Mutations in a nanobody designed against a TIGR02301 family protein

The target, a TIGR02301 family protein from Alphaproteobacteria, had the sequence MRVHTAAMAVGCLLMAAPAAHAQDAKPYDEQLMRLSEILGAVHYLRELCLANDGQRWRDHMRTLIDAETASAQRKARITRSFNQGYRSYSRTYTTCTPSAQTAIERFMIEAVELTDALVEKAP

The starting nanobody had the sequence QVQLVESGGGSAQPGGSLRLSCAVSGSISGILLLGWFRQAPGKQRELVARIHPIVGTTNYADSVKGRFTISRDNGWNTVYLQSNSLKPEDSAVYYCNVFASNRETGSLSNYWGQGTQVTVSS

The predicted pose of the binder on its target:
């Protein structure tokens, strides 16, 4: 005789598949979250390379969060993206190498391109 | 509400200079991009110069490189365009643009001034 005990786990996943996420979506979301991730990576890499930026990159992330005053979900997503960028690069780079400096440069170029894409997709 | 007010336009002779200003006020919460666009009669609005505050870079249209300089005050309340060595082809309406969040709406948006006319005699 077969016992079917898997329904509770499937039910929890279905409750976590929310139409509310679709309603909060904005046309620039992919670019915004990638930009947030880049800010986190640059925050780590610039600190690693002794750039004396202070809290500049974390302050820029706060600017994006303040823009999302109506959506706790979107604030959390921006914060998670920032932290993901920071953690990813803290595991990869422990000293300021030429490749770390190259990564910073490439991230700066990408940040400009993402901001341009945000402008084009914003209503 | 967000307000952008341009000033400093007017008439110039070829080779002359004008300094454009844009006063930025209201419920702005973080500026991601700011700059100047221009539109001549019968043409599409085009980028002239902009600042990307996050990376601290500036971009210029090829047609104005070396002649125009964008700048701003420390508080980001005013954006300037120093327009030197003016040519007749620089004649246009110049618009200040800010891409930023509005604290009242919680969304990133483009904000535009009403424009200031620059006319360079031929």
């Amino acid at each position: 005789m077969r016992v079917h005990t898997a329904a509770m786990a499937v039910g929890c996943l279905l409750m976590a598949a929310p139409a509310a996420h679709a309603q909060d979506a904005k046309p620039y979301d992919e670019q915004l979250m990638r930009l947030s991730e880049i800010l986190g990576a640059v925050h780590y890499l610039r600190e690693l390379c002794l750039a004396n930026d202070g809290q500049r990159w974390r302050d820029h992330m706060r600017t994006l969060i303040d823009a999302e005053t109506a959506s706790a979900q979107r604030k959390a997503r921006i914060t998670r993206s920032f932290n993901q960028g920071y953690r990813s690069y803290s595991r990869t780079y422990t000293t300021c190498t030429p490749s770390a400096q190259t990564a910073i440069e490439r991230f700066m170029i990408e940040a400009v391109e993402l901001t341009d894409a945000l402008v084009e997709k914003a209503p | 509400q967000v307000q952008l007010v341009e000033s400093g336009g007017g008439s110039a002779q070829p080779g002359g200079s004008l300094r454009l200003s844009c006063a930025v006020s209201g419920s702005i919460s973080g500026i991601l991009l700011l700059g100047w666009f221009r539109q001549a009669p019968g043409k599409q609005r085009e980028l002239v110069a902009r600042i990307h505050p996050i990376v601290g870079t500036t971009n210029y249209a090829d047609s104005v490189k070396g002649r125009f300089t964008i700048s701003r005050d420390n508080g980001w309340n005013t954006v300037y365009l120093q327009s030197n060595s003016l040519k007749p082809e620089d004649s246009a309406v110049y618009y200040c643009n800010v891409f930023a969040s509005n604290r009242e709406t919680g969304s990133l948006s483009n904000y535009w001034g009403q424009g200031t006319q620059v006319t360079v005699s031929s």

The site was largely helical, with target H60, L64 and A67 along one stretch and V112, T115, D116 and V119 along another. The binder's CDR1 reached both stretches, as did CDR2, while CDR3 extended from target V119 to the loop around target Y28. Residues are numbered sequentially along each chain, not by an antibody scheme. Every structure and outcome here was computed, and none was measured.

The first variant, S107H, replaced a CDR3 serine that hydrogen-bonded to target K26 and, backbone to backbone, to A67. Computed binding stayed about level, and the starting design remained the running best. The histidine only grazed the target, which suggested that those bonds were dispensable.

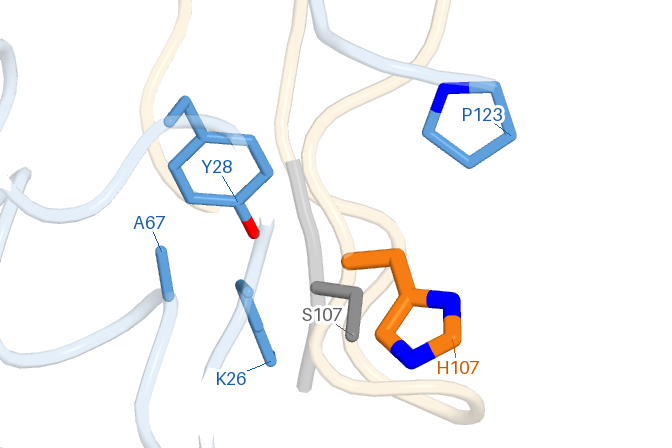
S107H near target K26, Y28, A67 and P123, with the old side chain gray, the new one orange and target residues blue. Throughout, dashed lines are the polar contacts of just the one model drawn; the text follows the consensus of the predictions, so the two can differ.

L108V shortened the neighboring leucine, which packed against target Y28 and A67 and made a backbone hydrogen bond to Y28. Computed binding went down, and the mutation was dropped. Valine kept the Y28 contacts but lost A67, and binder S107 lost its bond to K26. Leucine's extra reach probably helped it span this gap.

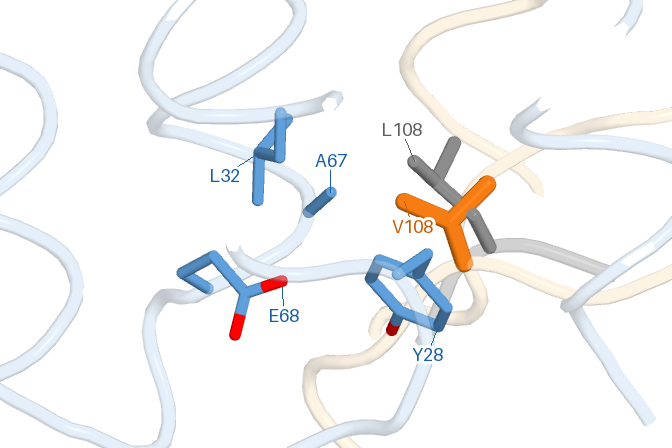
L108V with target Y28, L32, A67 and E68.

G30A/T57V altered a CDR1 glycine that brushed target T63 and a CDR2 threonine that brushed V112. The pair made little difference to computed binding and was not kept. Alanine packed on T63 and L64, and valine on V112, but binder S107 lost its backbone bond to A67.

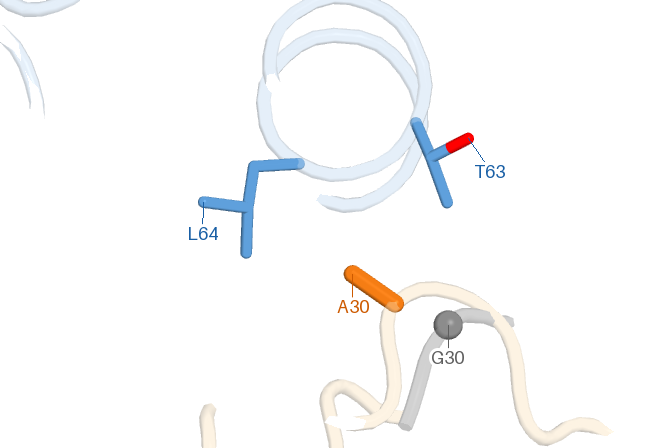
G30A beside target T63 and L64.

L32F enlarged a CDR1 leucine that rested on target L64. Computed binding was essentially unchanged, so leucine stayed. The ring reached target L32, L35 and L118 as well as L64, while CDR3 lost contacts with A67 and V119. The hydrophobic patch seemed to accept more bulk, perhaps at the neighboring loop's expense.

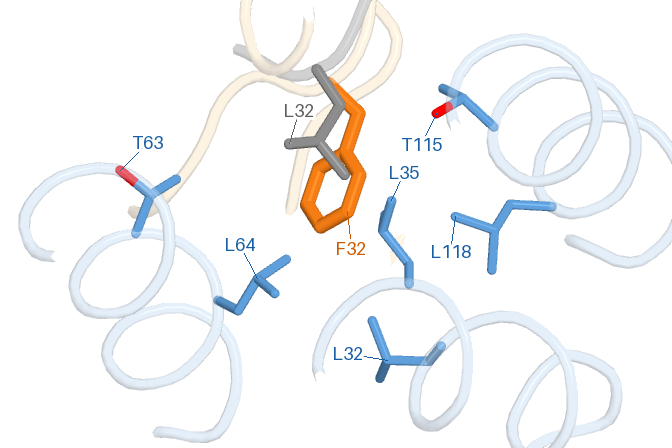
L32F among target L32, L35, T63, L64, T115 and L118.

L32S/F99N changed the same leucine together with a CDR3 phenylalanine that packed on target L118, V119 and A122. Computed binding went down, and both mutations were discarded. The binder shifted, with serine only skimming T115 and asparagine packing on V119 alone. Small polar side chains probably covered this nonpolar surface poorly, though their separate effects were unknown.

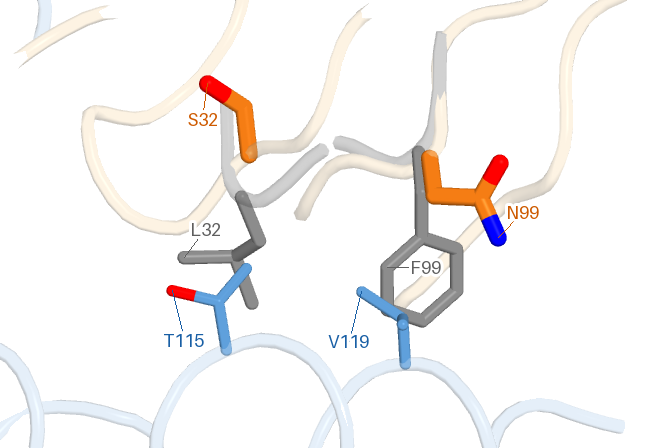
L32S/F99N near target T115 and V119, with the old binder laid onto the new pose.

G30A/R50W revisited the glycine near target T63 and replaced a CDR2 arginine that formed a salt bridge with D116. Computed binding held steady, and the pair was set aside. Alanine packed on T63 and A67, whereas tryptophan hardly met D116. The salt bridge appeared inessential, unless the alanine compensated for its loss.

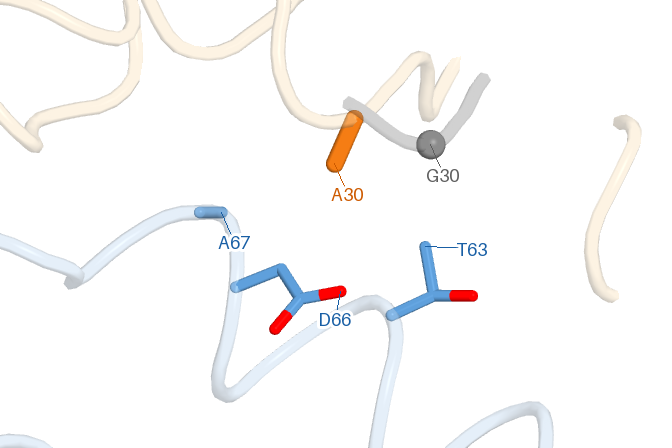
G30A with target T63, D66 and A67.

H52Y exchanged a CDR2 histidine that packed on target V112 and T115. Computed binding went up, making this the running best. Tyrosine retained that packing and also lay against D116 and hydrogen-bonded to it. Its longer ring and terminal hydroxyl plausibly suited a nonpolar surface ending in a carboxylate. Elsewhere, binder S29 gained a bond to the D66 backbone and I54 packed on L64, although CDR3 lost bonds to A67 and V119.

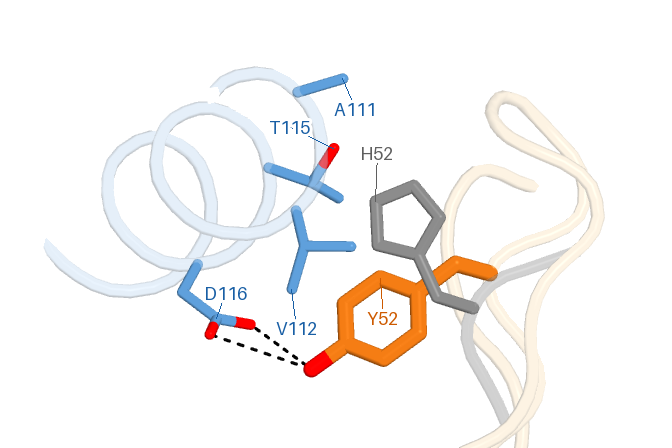
H52Y against target A111, V112, T115 and D116.

On this tyrosine-bearing design, G56D replaced a CDR2 glycine that scarcely touched target R56. Computed binding went up, and the mutation joined the running best. Aspartate formed a salt bridge with R56 and a hydrogen bond with H60, while binder I54 gave up its backbone bond to H60. The likely benefit was a negative charge placed beside an arginine and a histidine, partners that glycine had no side chain to engage.

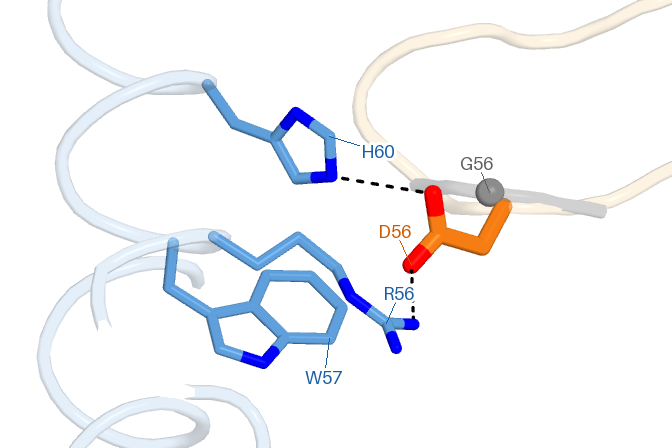
G56D beside target R56, W57 and H60.

S101R/N110S changed two CDR3 residues, a serine that packed on target A67 and bonded to its backbone, and an asparagine by then only loosely touching V119. Computed binding went up, and both mutations were carried forward. Arginine packed along A67 and E68, serine 110 remained marginal, and the loop lost its bonds to K26. A long, positive side chain may have suited the acidic E68, but no salt bridge appeared, and neither mutation was tested alone.

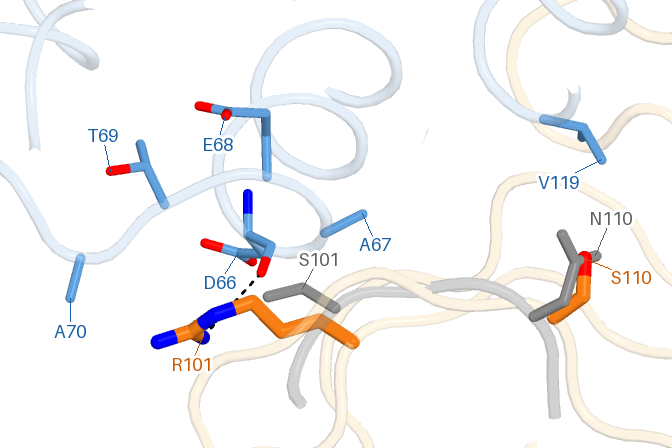
S101R/N110S with target D66, A67, E68, T69, A70 and V119.

S109R replaced a CDR3 serine in glancing contact with target P123. There was no appreciable change in computed binding, and serine was retained. Arginine touched P123 just as lightly, apparently finding no partner at this edge.

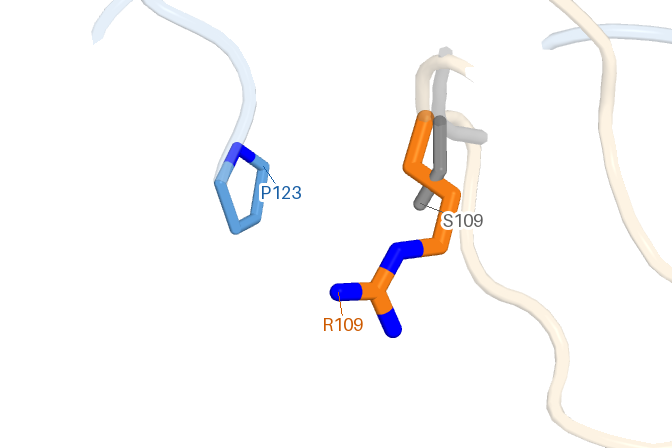
S109R near target P123.

F99M returned to the phenylalanine covering target L118, V119 and A122. Computed binding went down, so the running best stood. Methionine packed only on V119, and binder R101 lost its packing on E68. Hydrophobicity alone seemed insufficient, perhaps because a flexible chain could not stand in for a flat ring.

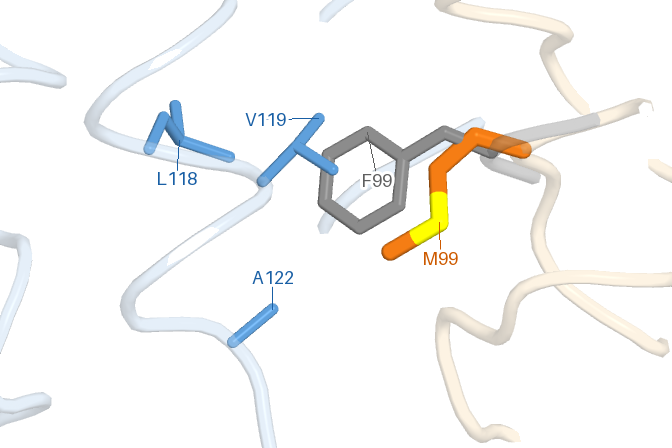
F99M facing target L118, V119 and A122.

R101Y replaced the arginine lying along target A67 and E68. The variant matched the running best in computed binding and was not adopted. Tyrosine packed on both residues and on L64, and hydrogen-bonded to E68. CDR3 regained contacts with K26 and Y28, while CDR1 and CDR2 lost some of theirs. A positive charge thus appeared unnecessary at this position.

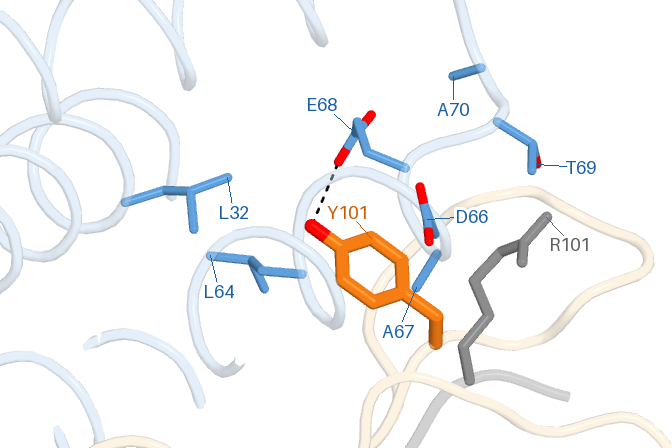
R101Y among target L32, L64, D66, A67, E68, T69 and A70.

F99H again replaced the phenylalanine over target L118, V119 and A122. Computed binding barely moved, and phenylalanine stayed. Like methionine, histidine packed only on V119, so its direct contacts did not explain the different outcome. Its flat ring may have mattered, or binder L108 may have compensated by newly packing on A122.

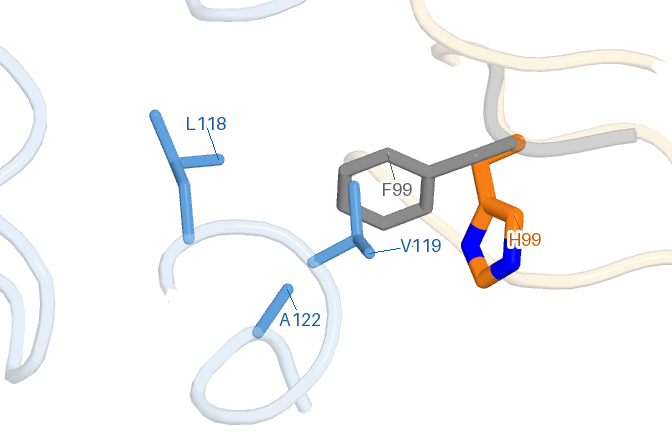
F99H facing target L118, V119 and A122.

Y52H/D56G reverted the tyrosine on target V112, T115 and D116 and the aspartate on R56, W57 and H60. Computed binding went down, and the reversion was rejected. The pose shifted, leaving histidine on V112 alone and glycine hardly in contact with R56. Together with their separate earlier gains, this suggested that the CDR2 mutations helped anchor the binder, even with the CDR3 changes present.

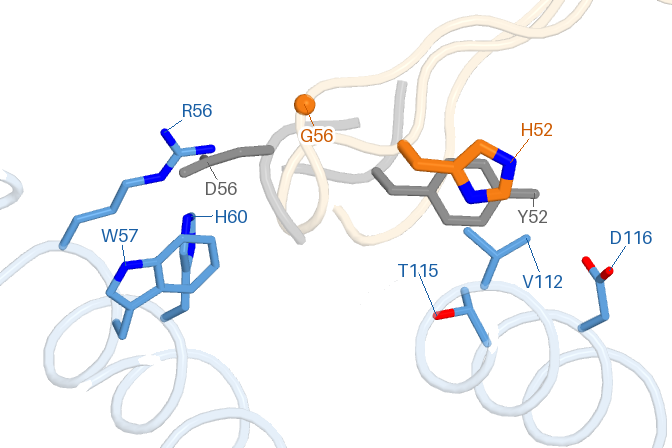
Y52H/D56G with target R56, W57, H60, V112, T115 and D116.

P53L replaced a CDR2 proline that lightly touched target H60. Computed binding remained much the same, and proline was kept. Leucine made no closer contact, suggesting that this position contributed little directly.

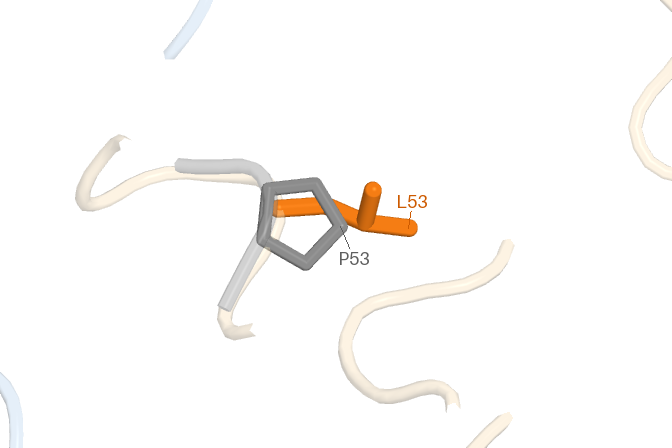
P53L, with no target residue close enough to be drawn.

The best design overall was H52Y/G56D/S101R/N110S. Its computed binding was far above that of the starting nanobody, and its interface was predicted with confidence.

Its sequence was QVQLVESGGGSAQPGGSLRLSCAVSGSISGILLLGWFRQAPGKQRELVARIYPIVDTTNYADSVKGRFTISRDNGWNTVYLQSNSLKPEDSAVYYCNVFARNRETGSLSSYWGQGTQVTVSS

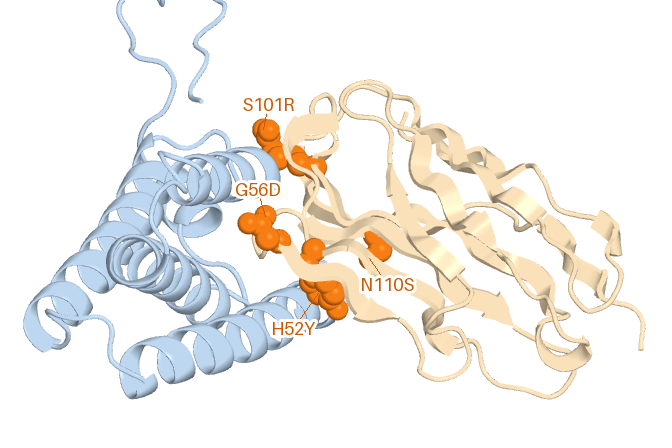
The final complex, with the target pale blue, the binder pale orange and side chains that differ from the start as orange spheres.

Taken together, the predictions favored a binder with nonpolar packing across the helices and polar partners for the nearby charges. The clearest preferences were in CDR2: tyrosine at 52, lying over target V112 and T115 and bonding to D116, and aspartate at 56, facing target R56 and H60. Binder L33, I54 and V55 supplied hydrophobic packing but were never varied. The predictions also favored leucine or phenylalanine at binder position 32 against target L64, a flat ring at 99 over V119, and leucine at 108 against A67. At 101, arginine and tyrosine served about equally along target A67 and E68, although arginine's gain could not be separated from N110S.

The changes to avoid, by these predictions, were methionine at 99, valine at 108, small polar residues at 32 and 99 together, and the joint loss of the CDR2 tyrosine and aspartate. Larger side chains at binder positions 53, 107 and 109 made only slight contact with the target and brought no computed gain.